Client: A phenylalanine faces outward from a helix of my target, the tRNA threonylcarbamoyladenosine biosynthesis protein TsaE from Candidatus Doudnabacteria. How does my minibinder meet it?

Target: MEKISLNEIDDFAKKLAKELKGGEILALVGDLGSGKTTFTKALGKALNIKANIISPTFILMNVFPAKLPGQKGKPIYLYHLDLYRTKNFREVKALGITEVWGEKDTVTVIEWADKIKKYLPKEARFIYFKTSKERSVP

Starting binder: MKIVKLKVPIEGDISIKTLKSIAEVEIENYVAENPEEFKGYKLFLFIIPVKDGDLNIDAYFVQ

This is the structural model for those sequences.
């Protein structure tokens, strides 16, 4: 069921992509089907990623060369994590992500990031996706 | 798409769970104070930082 039109997700992803300067950590939170993976795919398109982005639920992390549209095409690496199956922070640390996240040549997107919320750097931002079950604005 | 930016004074070290709840209440209050502006809109997502200090909320609404 489509909760938010693909058009709105694309528009948000394009807007966010133009604001990225490098070093951002985007902690995606929301129920299953809330749009986290759809947003990540749209963001990858806006960052000129040519590969088909699929949530790395079983391997935990994928890395993609990307370009920042708001920084004149500055090359960076997009790190895409899916922590759905993660049991503890030690597993996340073993991936090596804590060695690279926050560096200016990276952007990190973390699905199910609430599992490690207290370990995220101060520059991280939580993005809370709402479902279509939410009431209309009064 | 409509974007609302709110800044809420925060004192002390407050958990991200509590910050999420504060953000939700503040967004709801802002909408209630501006009913004609938000008629037909739904909250799509909101963004809050992890860092200490005042809570900066970016709320995104769609029709």
């Amino acid at each position: 069921m489509e909760k938010i039109s693909l058009n709105e997700i694309d528009d948000f992803a394009k807007k966010l992509a133009k604001e990225l300067k490098g070093g951002e950590i985007l902690a995606l939170v929301g129920d299953l089907g809330s749009g986290k993976t759809t947003f990540t795919k749209a963001l990858g398109k806006a960052l000129n990623i040519k590969a088909n982005i699929i949530s790395p639920t079983f391997i935990l992390m994928n890395v993609f060369p990307a370009k920042l549209p708001g920084q004149k095409g500055k090359p960076i690496y997009l790190y895409h994590l899916d922590l759905y199956r993660t049991k503890n922070f030690r597993e996340v640390k073993a991936l090596g992500i804590t060695e690279v996240w926050g560096e200016k040549d990276t952007v990190t997107v973390i699905e199910w990031a609430d599992k490690i919320k207290k370990y995220l750097p101060k520059e991280a931002r939580f993005i809370y996706f709402k479902t279509s079950k939410e009431r209309s604005v009064p | 798409m409509k974007i609302v930016k709110l800044k809420v004074p925060i004192e002390g070290d407050i958990s991200i769970k509590t910050l999420k709840s504060i953000a939700e209440v503040e967004i709801e209050n802002y909408v209630a104070e501006n009913p004609e502006e938000f008629k037909g809109y739904k909250l799509f997502l909101f963004i809050i930082p992890v860092k200490d200090g005042d809570l900066n909320i970016d709320a995104y609404f769609v029709q």

Consultant: Every structure and binding effect here is computed, not measured. That residue, target Phe12, meets binder Met1, Phe44, Leu45, Ile47 and Tyr60. Alongside, the binder's second strand pairs through backbone hydrogen bonds with the target from Ala124 to Lys130. This design is our baseline until a mutant betters it.

Client: What happens with binder Ile16→Lys and Phe38→Leu?

Consultant: Predicted binding is greatly reduced, and no reliable placement emerges. Ile16, on the binder's helix, rests against target Lys117 and Phe126, while loop residue Phe38 has no lasting contact. Lysine may sacrifice that packing and repel Lys117, though neither substitution is isolated.

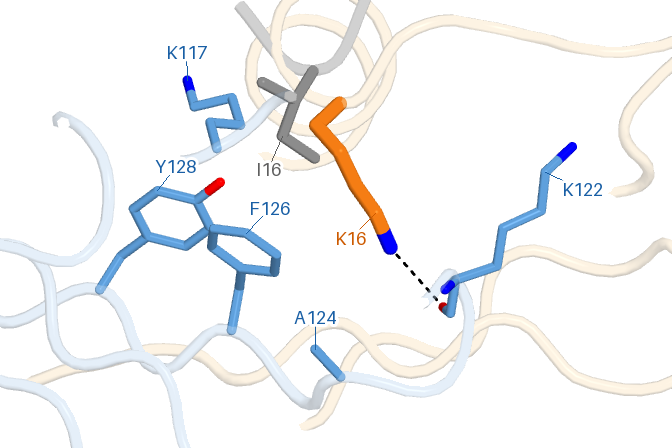
Ile16→Lys near target Lys117 and Phe126, with the old side chain gray, the new one orange and target residues blue. Only one of the repeated predictions is pictured each time, with dashes for its possible hydrogen bonds; a bond that most other predictions lack is treated as absent in the text.

Client: And Lys42→Arg with Phe44→Met, on the second strand?

Consultant: The predicted effect is negative. Phe44 covers target Ile4, Glu8, Ile9 and Phe12; methionine retains only Glu8 and the backbone bond to target Lys130. Position 42 stays marginal. Either substitution could be responsible.

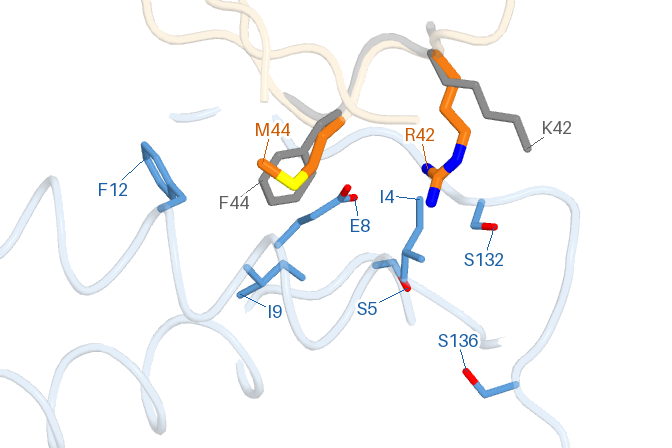
Phe44→Met and Lys42→Arg with target Ile4, Glu8, Ile9 and Phe12.

Client: What about Pro49→His?

Consultant: It is predicted to boost binding greatly, and becomes the baseline. Proline only grazes target Ala124 and Arg125, whereas histidine lies against Arg125. Binder Asp13 gains a salt bridge to target Lys122, although binder Ile47 leaves Arg125 and binder Val50 loses its backbone bond to target Ala124 and its contact with Phe126. Proline suits strands poorly, so replacing it may let the second strand settle.

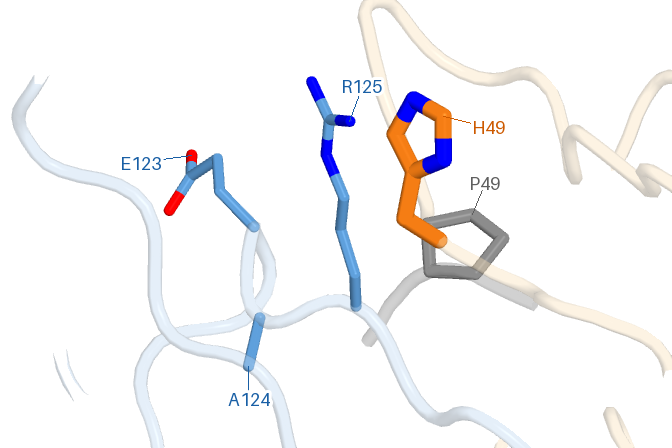
Pro49→His beside target Ala124 and Arg125.

Client: How does Tyr60→Gln fare, on the third strand?

Consultant: Predicted binding is sharply reduced, with no dependable pose. The tyrosine lies against target Phe12, and a polar amide is probably a poor replacement for that aromatic surface.

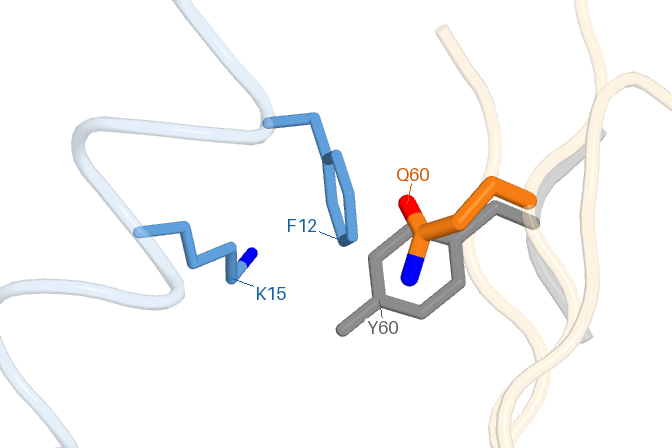
Tyr60→Gln beside target Phe12 and Lys15.

Client: Tyr41→His together with Phe46→Asp?

Consultant: The predicted effect is strongly negative. Loop position 41 gives up only a faint touch on target Val137. In the second strand, Asp46 keeps the backbone bond and contact with target Tyr128, and trades packing against target Lys130 for a salt bridge. That bridge may not repay the loss of the ring.

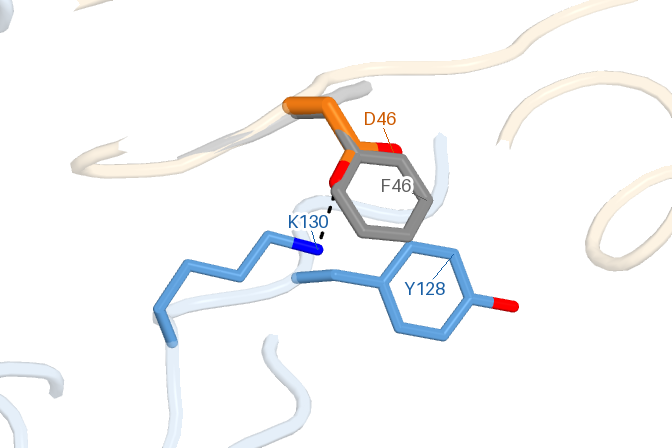
Phe46→Asp beside target Tyr128 and Lys130.

Client: And Val31→Tyr, in the helix?

Consultant: Predicted binding is essentially unchanged, so the baseline stays. Valine touches target Val137 and tyrosine finds no stable partner, suggesting this contact matters little.

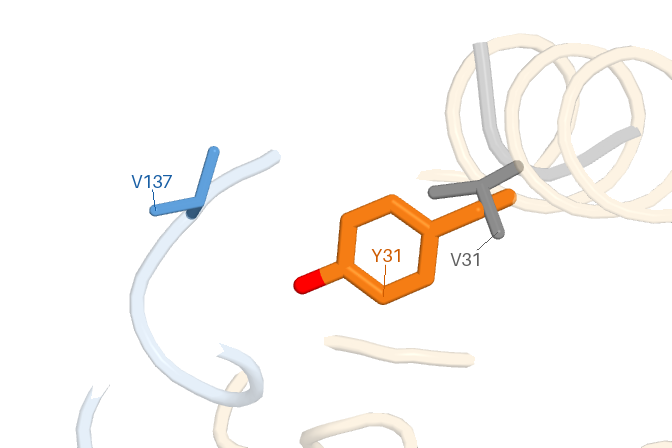
Val31→Tyr near target Val137.

Client: What of Lys39→Ile with Phe44→Met?

Consultant: Predicted binding is improved, and both carry forward. Met44 meets target Glu8 and Phe12, where this baseline's phenylalanine meets Glu8 and Ile9. Loop position 39 has no persistent contact either way. Since Phe44→Met also appears in a losing mutant, the contacts don't settle the cause.

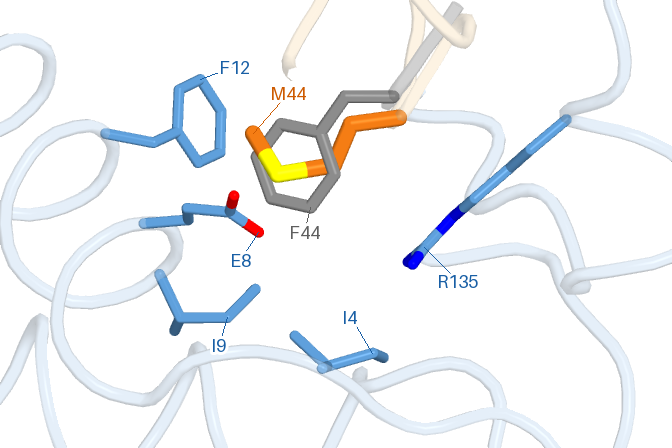
Phe44→Met among target Glu8, Ile9 and Phe12.

Client: Leu43→Met and Ile48→Val, both in the pairing strand?

Consultant: The predicted effect is about neutral, and neither is kept. Met43 still leans on target Lys130. Val48 keeps the backbone bond to target Phe126 but no longer reaches Tyr128, an apparently tolerable loss.

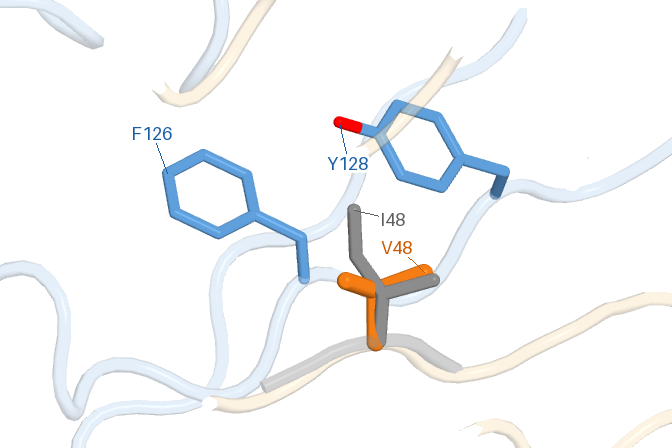
Ile48→Val beside target Phe126 and Tyr128.

Client: How about Ile47→Thr with His49→Ser?

Consultant: They are predicted to diminish binding greatly. Ile47 sits against target Phe12 and Ile127; threonine loses Phe12 and hydrogen-bonds to target Arg125. Ser49 still touches that arginine, and binder Asp58 gains a salt bridge to it. The polar gains seem not to replace nonpolar packing.

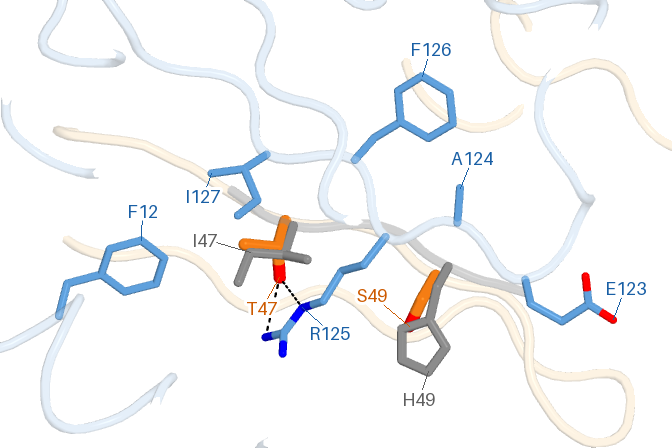
Ile47→Thr and His49→Ser with target Phe12, Arg125 and Ile127.

Client: And Met1→Asn with Val50→Glu?

Consultant: Predicted binding is much reduced. At the binder's terminus, Met1 rests on target Asp11, whereas asparagine merely brushes Glu8. Strand residue Val50 hardly reaches the target, while Glu50 forms a salt bridge with target Lys122. These contacts don't readily explain so large a drop.

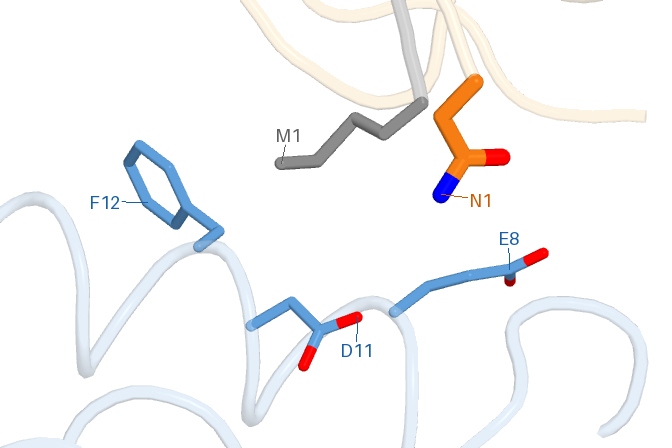
Met1→Asn near target Glu8 and Asp11.

Client: What does Ile47→Asp do alone?

Consultant: Its predicted effect is strongly negative. Aspartate pairs with target Arg125 and still touches Ile127, but loses Phe12, as threonine does. Binder Met1 also leaves target Asp11. I infer that position 47 needs nonpolar contact with Phe12 more than a charged partner.

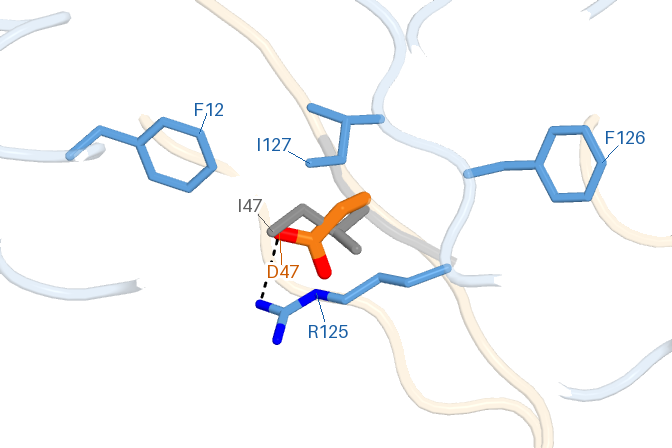
Ile47→Asp among target Phe12, Arg125 and Ile127.

Client: Lys17→Asp with Ile47→Val?

Consultant: This pair is predicted to boost binding and becomes the baseline. On the binder's helix, Lys17 has no lasting contact, but aspartate forms a salt bridge with target Lys117. Valine preserves the packing against target Phe12 and Ile127. The charge reversal is a plausible cause, though nothing isolates it.

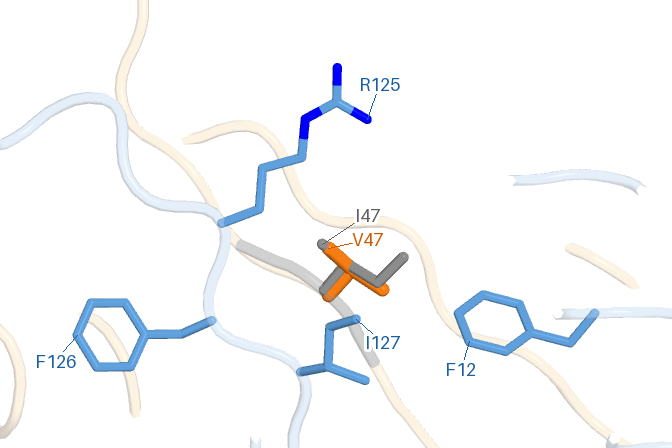
Ile47→Val beside target Phe12 and Ile127.

Client: What about Glu28→Arg and Met44→Tyr?

Consultant: Predicted binding is reduced. Tyr44 keeps methionine's contact with target Glu8 and adds Ile9 and Arg135. Helix position 28 goes from no stable contact to grazing target Pro138. The added contacts leave the decline unexplained.

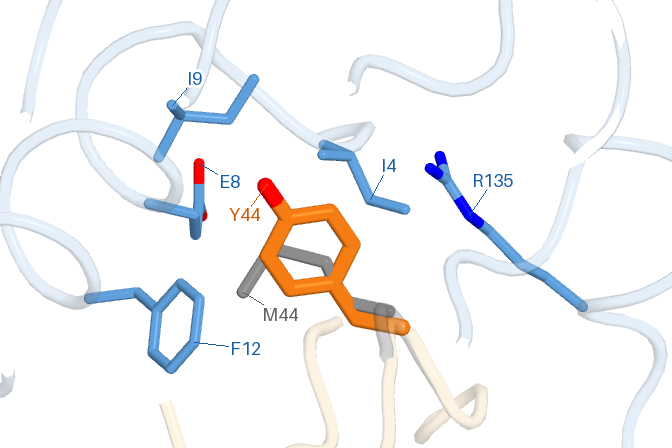
Met44→Tyr among target Glu8, Ile9 and Arg135.

Client: How do Val47→Tyr and His49→Leu compare?

Consultant: The predicted effect is heavily negative. Tyr47 touches target Phe12 and Ile127 just as valine does, while position 49 moves from target Arg125 to Glu123, and binder Asp17 loses its packing against target Lys117. Tyrosine may be too bulky here, or the histidine contact may be missed; the pair can't distinguish these.

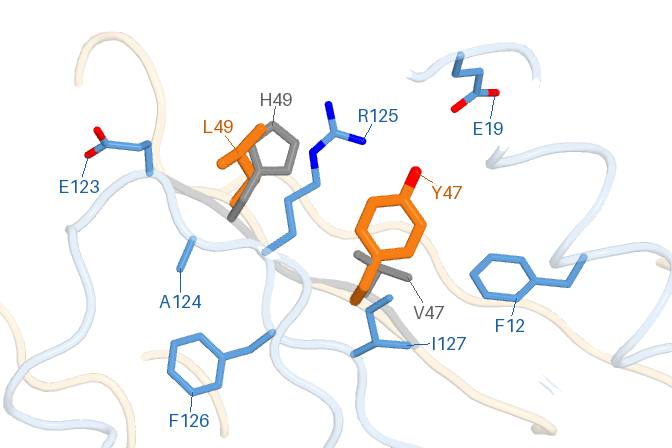
Val47→Tyr and His49→Leu with target Phe12, Glu123, Arg125 and Ile127.

Client: And Glu28→Tyr with Met44→Tyr?

Consultant: This mutant is also predicted to diminish binding. Tyr28 scarcely reaches target Pro138, and Tyr44 exchanges target Glu8 for Ile9. Tyrosine may fit position 44 less well than flexible methionine, but both Met44→Tyr mutants also remove binder Glu28.

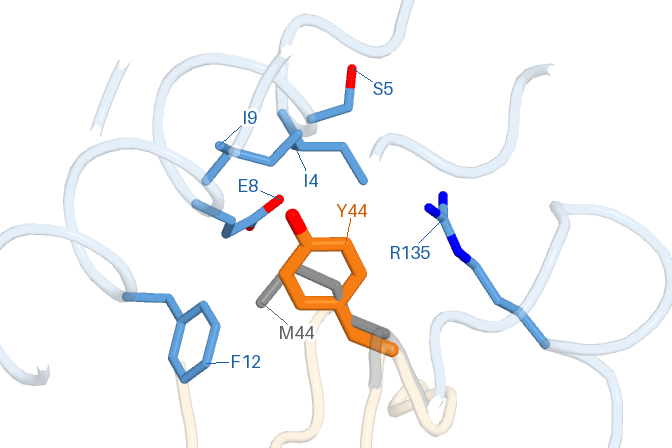
Met44→Tyr near target Glu8 and Ile9.

Client: Tyr60→Gln with Val62→Asn, on the third strand?

Consultant: Predicted binding is reduced. Gln60 keeps contact with target Phe12, loses Lys15 and hydrogen-bonds to the backbone of target Glu8. Asn62 rests against Glu8, as valine does, and adds a hydrogen bond. Elsewhere, packing is lost between binder Asp17 and target Lys117, and between binder Leu45 and target Ile127. The new bonds apparently don't make up for the aromatic ring.

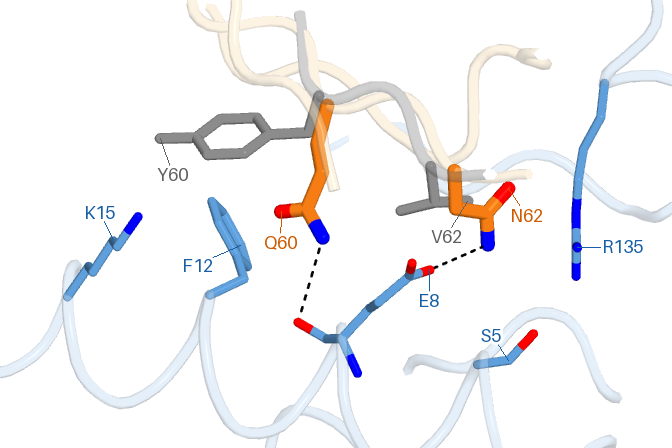
Val62→Asn and Tyr60→Gln with target Glu8, Phe12 and Lys15.

Client: Which design comes out best overall?

Consultant: The one carrying Lys17→Asp, Lys39→Ile, Phe44→Met, Ile47→Val and Pro49→His. Its predicted binding is greatly improved over the start, and its interface is modelled with confidence.

Final binder: MKIVKLKVPIEGDISIDTLKSIAEVEIENYVAENPEEFIGYKLMLFVIHVKDGDLNIDAYFVQ

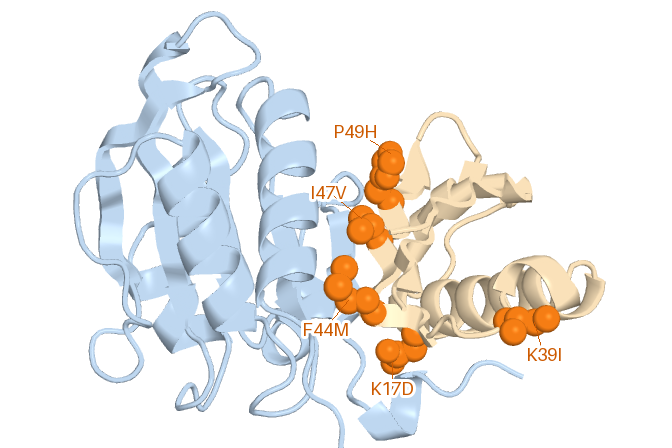
The whole final complex, with the target pale blue, the binder pale orange and the side chains that differ from the start as orange spheres.

Client: So what does this target want from a binder?

Consultant: The predictions favor a strand whose positions 44, 46 and 48 pair with the backbone of target Lys130, Tyr128 and Phe126, with histidine rather than proline at binder position 49, beside target Arg125. They favor nonpolar cover for target Phe12: leucine at binder position 45, valine or isoleucine at 47 and tyrosine at 60. Methionine at 44, phenylalanine at 46 and isoleucine at 16 also look worth keeping, though that evidence comes from paired substitutions.

Around this core, the favored design sets binder Asp13, Asp17 and Glu24 against target Lys122, Lys117 and Lys130. The predictions disfavor mutants that buy salt bridges or hydrogen bonds by giving up nonpolar or aromatic side chains at binder positions 46, 47, 50 or 60, and those that put lysine at 16 or tyrosine at 44 or 47.